# Fitting a helical minibinder to a putative pre-16S rRNA nuclease

A binder that covers hydrophobic side chains often has to cover their polar neighbours too, and polar groups removed from water need new partners. This site on a putative pre-16S rRNA nuclease from Gammaproteobacteria posed that problem, with leucines and alanines lying among glutamines and charged residues on a largely helical surface.

Target sequence: MTTQTQTALGFDYGRKRIGIAIGQTLTQTARALNILPARDGKPQWHEVEKLIREWRPDLLIVGLPLHMDGSEHQITIEARRFSRQLEGRYRLPVILQDERLSSWAVEQALKTSPKTETSGKIDHLSAQLIVQDWLQTQTTKEDDE

Starting 63-residue minibinder: QREIDRLARAVRGAPDASGEVLERFLVRAIRLMLENMGDPEAMRRLFRIRGFLKRMYRRWAAR

Here is the predicted structure of the unmutated complex.
């Protein structure tokens, strides 16, 4: 079997909610799956396990929410810990996806949005963007110079 | 869909856009995604525009 086809499960880690998306390299598509509650940063590991067993991903992706200058937030530290917990629990490769520009852009869009927009749309989109960004790095690898 | 067309044209018309201009285009793309999440064709167009914008921004930032 070639390594050309991969399924990735992506995570938008948060202290209250964790967004989940799935993507495939063959189709170059990502879609949002679920929003899991978290209790003060503590994931519902049973629910994470169910998703991994259902989708059987080849790798996991965790968004890395850095400041635009590259420095770390407190949430960045927690996201890194979450990625280590994923790797330790499920023994799958975990990719940290830089999402500085995406996260910043979402935050800016929210500042001007009416509160009538559902927060669920935002959470789903954020998780989807993490996986889509990773997929794009796979198709533009020779352009990384 | 007219707003998506307008964004696409604006992006194509600014090949030397500054980081600040690129940032504004990215925010507009996100807002349009939120408004069009139920329209798969619109979303595909917006993901493509955003991918292009991110590549432009990365190249601008590397100078």

The binder met the site mainly through its second and third helices. Every structure and verdict on binding here came from computation, not measurement. Each variant made one change to the incumbent, the best design so far, and was compared with it.

## Y57N

Tyr57, on binder helix 3, lay against target Leu101. Changing it to asparagine was predicted to be harmful. Asn57 still reached Leu101, but a small polar amide probably covered the leucine less well than an aromatic ring.

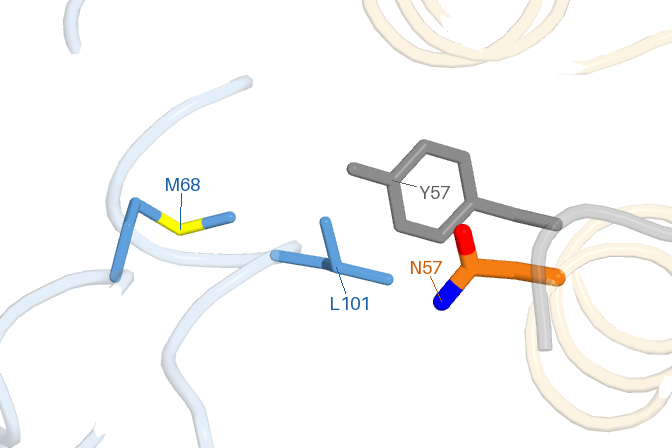
Y57N is shown with the old side chain in gray, the new one in orange, and target Met68 and Leu101 in blue. Here and below, any dashes link polar atoms that lie close in one sampled model; the text goes by what most predictions agree on, which may be fewer bonds.

## M43V

Valine replaced Met43, a helix 3 residue that only grazed target Leu125. Computed binding went down, and the variant could not be placed on the target with confidence. Valine branches close to the backbone and suits helices poorly, which may have mattered, but there were no reliable contacts to interpret.

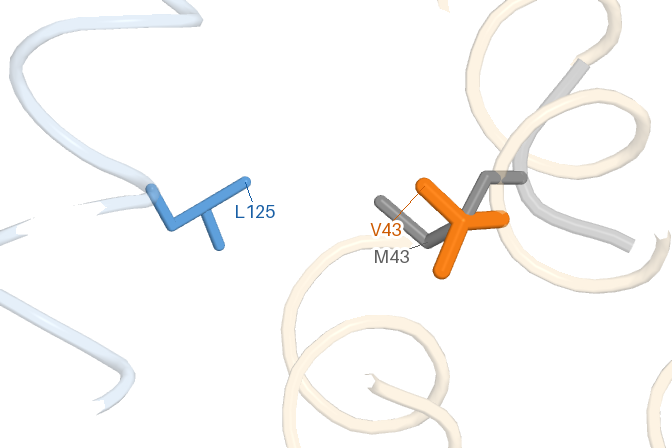
M43V is shown beside target Leu125.

## K54I

Lys54 in helix 3, which formed a salt bridge with target Asp133, became isoleucine. The change was predicted to be harmless, but offered no gain and was not kept. Ile54 touched target Leu101 instead, while binder Arg50 lost its hydrogen bond to target Ser102. The hydrophobic contact may have offset these losses, especially with Arg50 still pairing with Asp133.

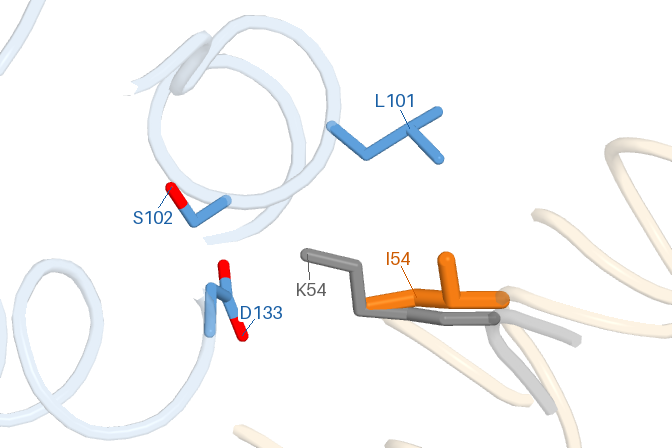
K54I is shown with target Leu101, Ser102 and Asp133.

## V27F

Val27 on helix 2 nestled among target Trp104, Ala105, Gln108 and Ala109. With phenylalanine there, computed binding fell. The ring met target Gln108, Ala109 and Thr112, leaving Trp104 and Ala105, and binder Leu26 lost its packing against target Leu101. The ring was probably too bulky for valine's place.

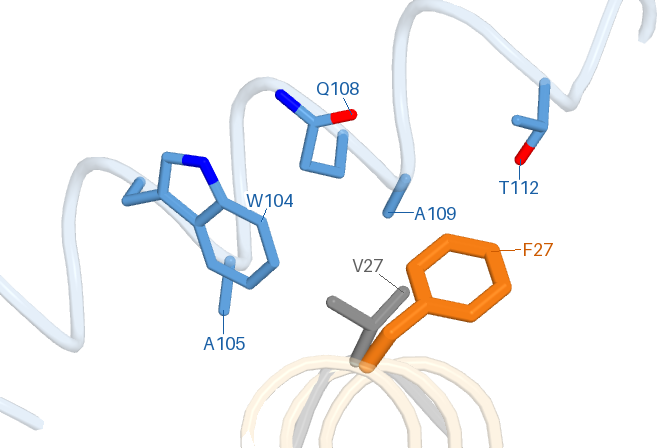
V27F is shown with target Trp104, Ala105, Gln108, Ala109 and Thr112.

## L34F

Phenylalanine was also tried in place of helix 2's Leu34, which contacted target Lys121, Ile122 and Leu125. This was predicted to be harmful. Phe34 kept the latter two but traded Lys121 for target Leu110, suggesting that a flat ring fitted this patch less well than a branched aliphatic chain.

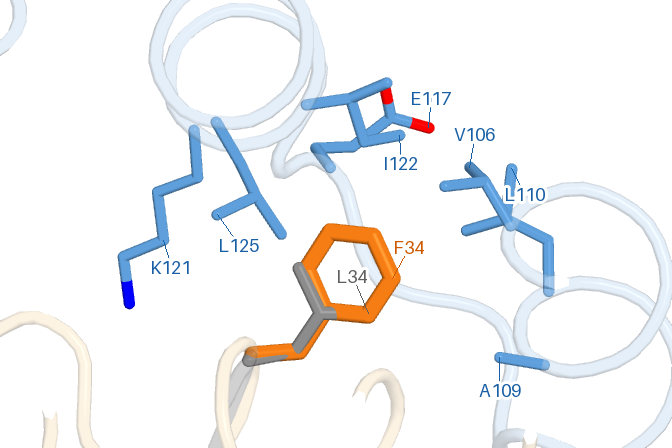
L34F is shown with target residues including Leu110, Lys121, Ile122 and Leu125.

## R50F

Arg50 on helix 3 hydrogen-bonded to target Ser102, leaned on Leu129 and formed a salt bridge with Asp133. When it became phenylalanine, computed binding went up sharply, and this variant became the incumbent.

Phe50 rested against target Ser102, Ala105 and Leu129. Binder Lys54 gained contact with target Leu101, while binder Leu26 and Val27 eased away from target Leu101 and Ala105, respectively. Burying a ring between an alanine and a leucine was probably worth more than arginine's polar bonds, which came at the cost of stripping water from a charge. Lys54 also remained to partner Asp133.

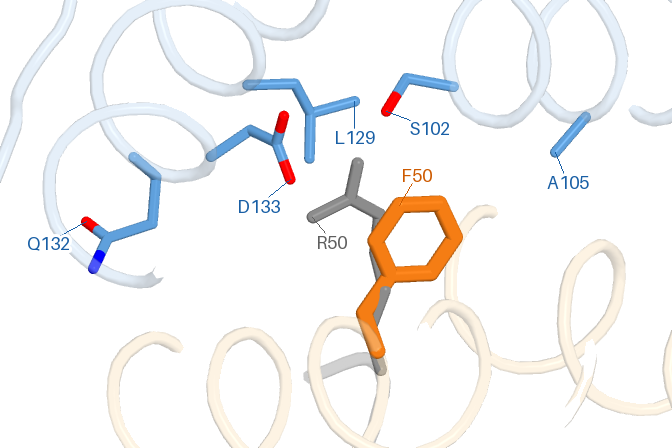
R50F is shown with target Ser102, Ala105, Leu129, Gln132 and Asp133.

## M33W

In the new incumbent, tryptophan replaced Met33, which reached from helix 2 to target Leu125 and Leu129. The change was predicted to be very harmful. Trp33 touched both leucines and binder Arg31 gained packing against target Thr112, but binder Met37 and Phe47 lost their hold on Leu125. The rigid indole seems to have crowded out neighbours that flexible methionine accommodated.

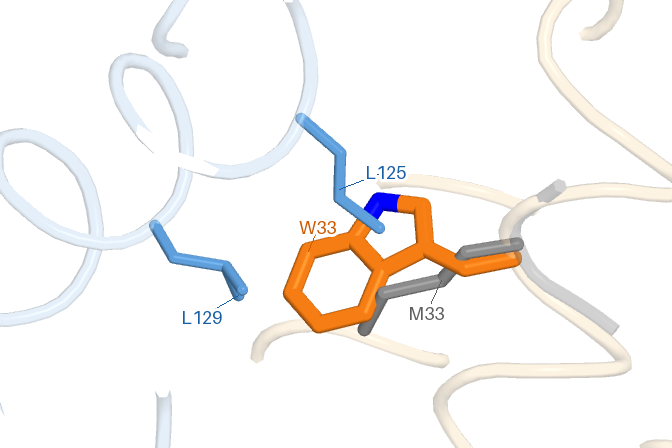
M33W is shown with target Leu125 and Leu129.

## F47W

Phe47 on helix 3 contacted target Leu125, Gln128, Leu129 and Gln132, with a backbone hydrogen bond to Gln136. Tryptophan here lowered computed binding. It retained Gln128 and Gln132 and reached target Thr29 and Ala30, but gave up both leucines and the hydrogen bond. The larger ring apparently could not sit on the same hydrophobic surface.

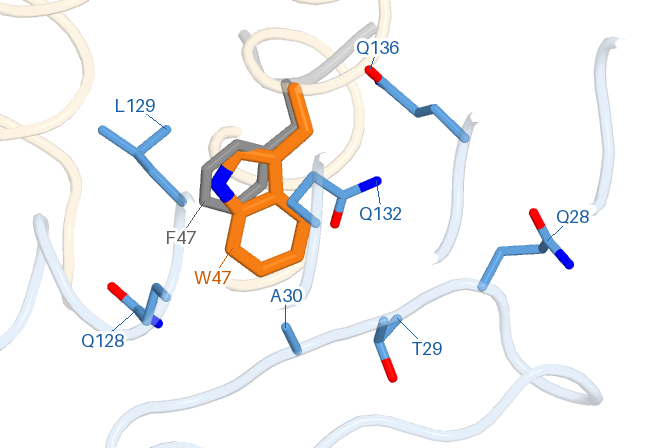
F47W is shown with target residues including Thr29, Ala30, Gln128, Leu129 and Gln132.

## L26M

Leu26 on helix 2, by now only brushing target Leu101 and Ala105, became methionine. Computed binding held level, so leucine stayed. Met26 skimmed Ala105, and binder Arg58 picked up contact with Leu101. Such a marginal position probably had little reason to prefer either hydrophobic chain.

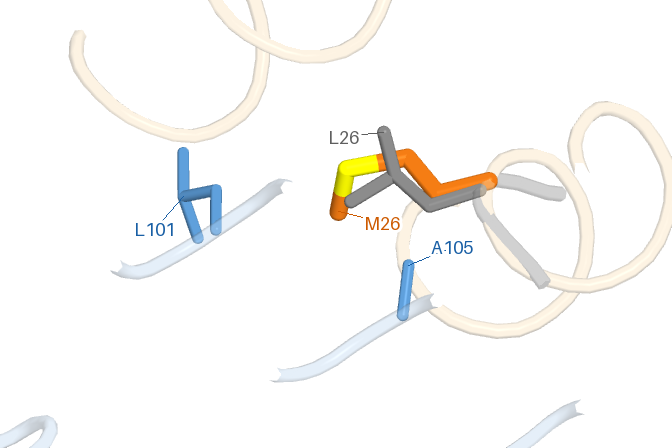
L26M is shown with target Leu101 and Ala105.

## K54N

In the incumbent, binder Lys54 touched target Leu101, hydrogen-bonded to Ser102 and paired with the charge of Asp133. Asparagine in its place was predicted to be harmful. Asn54 kept Leu101, lost Ser102 and offered Asp133 only a hydrogen bond, while some packing shifted elsewhere. With Arg50 gone, the binder likely depended on Lys54 to balance the aspartate, which would explain why removing the lysine had been tolerated earlier.

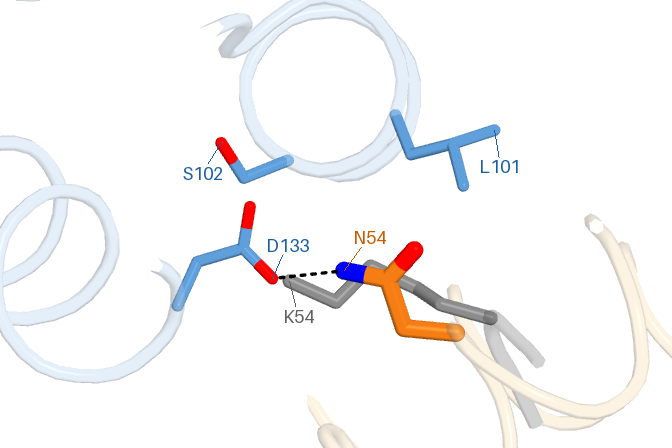
K54N is shown with target Leu101, Ser102 and Asp133.

## M37Y

Tyrosine replaced Met37, which lay against target Lys121 and Leu125 from the loop after helix 2. This was predicted to be harmless, and the incumbent stood. Tyr37 preserved both contacts and added packing and a hydrogen bond with target Gln128. That bond may merely have replaced one to water.

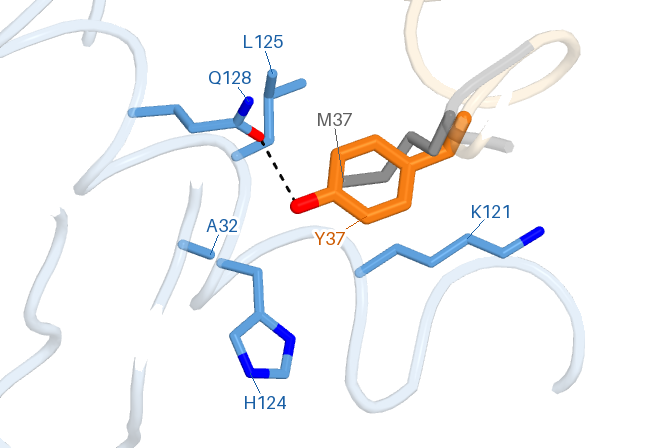
M37Y is shown with target residues including Lys121, Leu125 and Gln128.

## K54H

Histidine was next substituted for binder Lys54, the partner of target Leu101, Ser102 and Asp133. Computed binding dropped. His54 held only Leu101, and target Gln136 exchanged its hydrogen bond with binder Phe47 for one with binder Arg55. Shorter than lysine and mostly uncharged, histidine presumably shared asparagine's inability to balance Asp133.

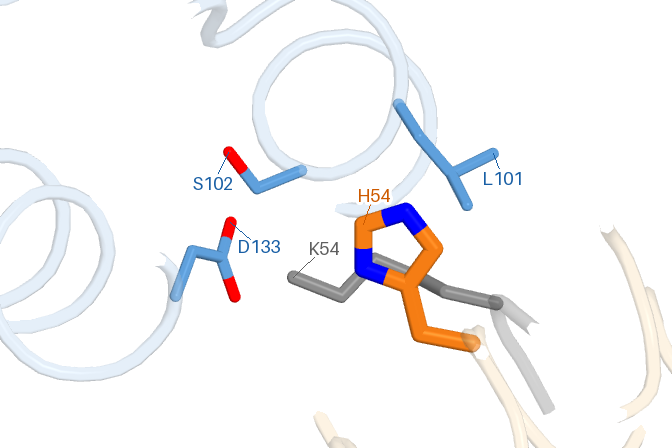
K54H is shown with target Leu101, Ser102 and Asp133.

## R44A

Arg44 on helix 3 touched target Thr29. Trimming it to alanine left computed binding about the same, and the change was not carried forward. Ala44 had no lasting contact with the target, suggesting that the arginine had contributed little.

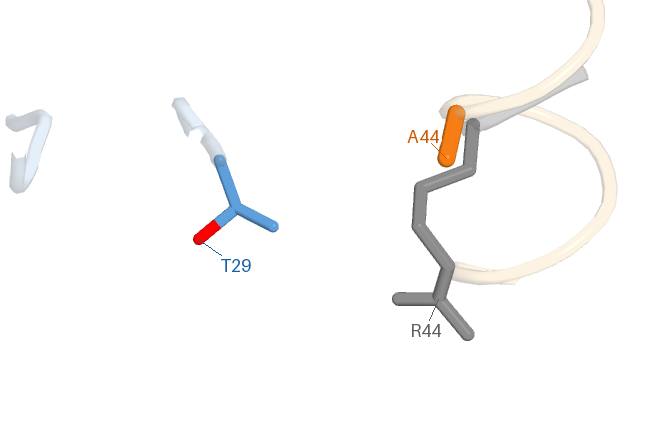
R44A is shown beside target Thr29.

## M43L

Binder Met43, in glancing contact with target Leu125 and Gln128, became leucine. The swap was predicted to be harmless but was not adopted. Leu43 made no consistent target contact. Valine's earlier penalty therefore more plausibly reflected the binder's own structure, since leucine and methionine both suit helices.

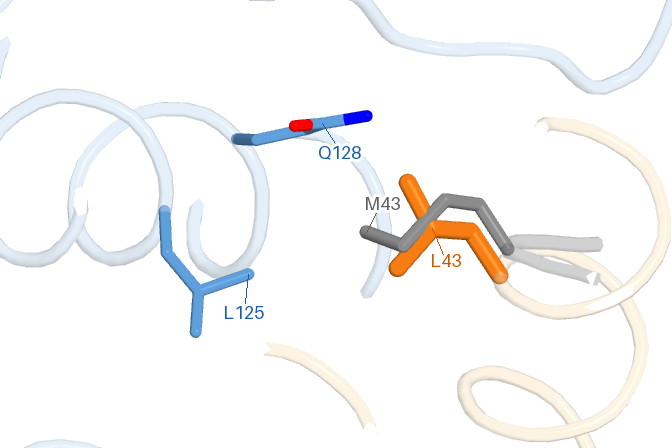
M43L is shown with target Leu125 and Gln128.

## R44E

Glutamate reversed the charge of binder Arg44, the neighbour of target Thr29. Computed binding was essentially unchanged, and arginine stayed. Glu44 did not engage the target, while binder Arg58 came to touch target Leu101. Together with the alanine variant, this suggested that neither size nor charge mattered much here.

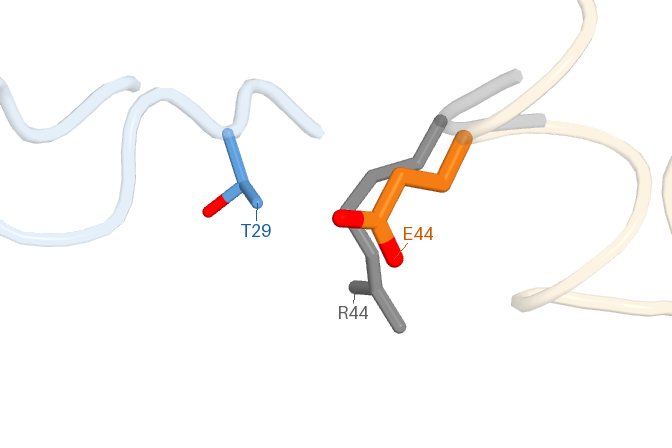
R44E is shown beside target Thr29.

## I30T

Ile30 on helix 2 covered target Ala105, Val106 and Ala109. Threonine at this position was predicted to be harmful. It reached the same residues, but binder Val27 lost Ala109 and binder Phe47 lost target Leu125. A smaller side chain bearing a hydroxyl probably matched this nonpolar patch poorly and loosened the surrounding fit.

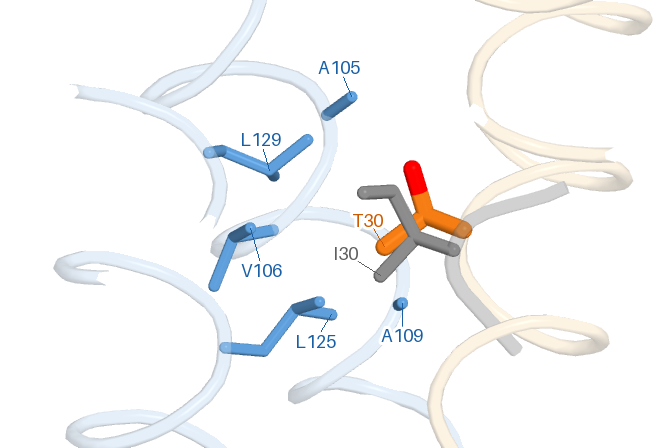
I30T is shown with target Ala105, Val106, Ala109, Leu125 and Leu129.

## L34Q

Glutamine replaced binder Leu34, which sat against target Lys121, Ile122 and Leu125. Computed binding went down steeply. Gln34 retained only Ile122, and binder Phe47 also parted from Leu125; a new contact between binder Arg48 and target Glu145 did not compensate. Since phenylalanine had cost less, hydrophobic character seemed to matter even more than shape here.

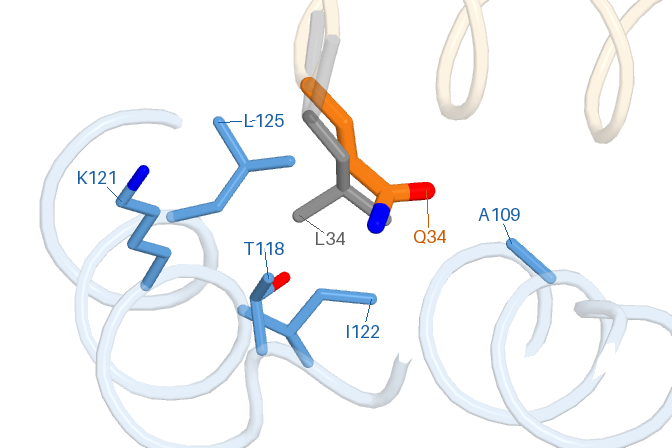
L34Q is shown with target residues including Lys121, Ile122 and Leu125.

## R58H

Arg58 on helix 3 had no regular partner on the target. Histidine there was predicted to be harmless, though it did not displace the incumbent. His58 reached target Leu101, perhaps adding little because binder Lys54 and Tyr57 already covered that leucine.

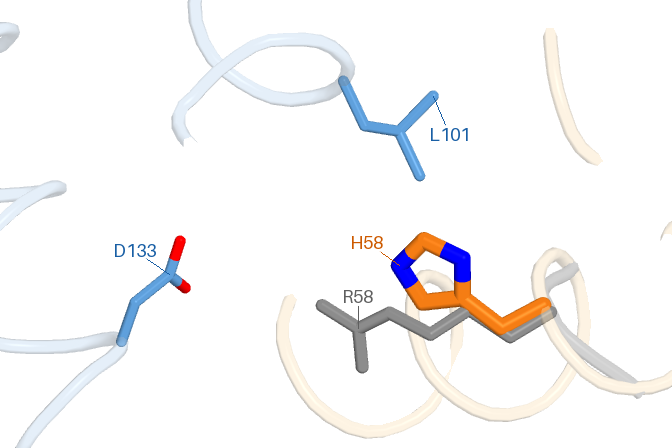
R58H is shown with target Leu101 and Asp133.

## A61E

Ala61, near the end of helix 3, made no persistent contact with the target. Changing it to glutamate was predicted to be helpful, and the variant became the incumbent. Glu61 formed a salt bridge with target Arg100, and binder Tyr57 gained contact with target Met68. The charge pair probably secured this end of the helix without disturbing the hydrophobic centre.

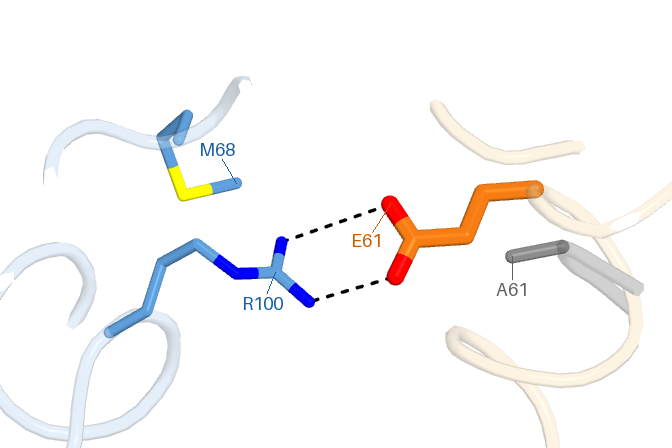
A61E is shown with target Met68 and Arg100.

## The resulting design, R50F/A61E

The best design overall carried R50F/A61E. Its computed binding was far better than that of the start, and its interface was predicted with confidence.

Final sequence: QREIDRLARAVRGAPDASGEVLERFLVRAIRLMLENMGDPEAMRRLFRIFGFLKRMYRRWEAR

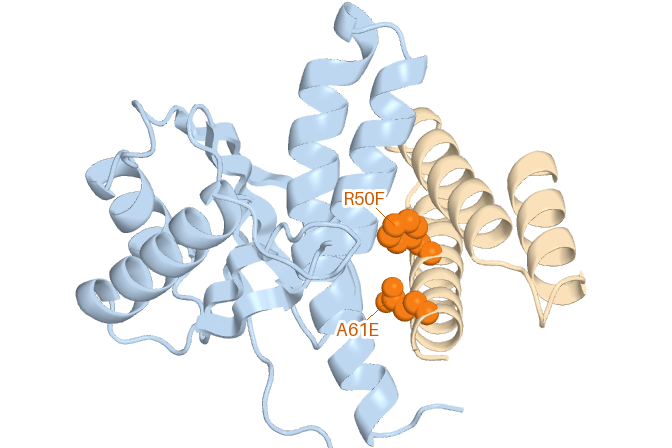
The whole final complex is shown with the target in pale blue, the binder in pale orange and the R50F/A61E side chains as orange spheres.

## What this target wanted from a binder

The predictions favored a closely fitted hydrophobic centre. Binder Val27 and Ile30 covered the target helix around Ala109, while binder Met33, Leu34 and Phe47 gathered around target Leu125 and Leu129. The preferred side chains were compact at binder position 27, aliphatic at 30 and 34, slender at 33, and phenylalanine at 47 and 50, with the ring at 50 bringing the largest computed gain. Bulkier aromatics at 27, 33, 34 or 47 were disfavored, as were polar replacements at 30 or 34.

Around that centre, the predictions favored complementary charges: binder Lys54 for target Asp133, once Arg50 was gone, and binder Glu61 for target Arg100. Binder position 57 did better with tyrosine than with asparagine beside target Leu101, and position 43 accepted methionine or leucine but not valine. Binder positions 26, 37, 44 and 58 tolerated the changes tried, yet even added contacts there did not raise computed binding.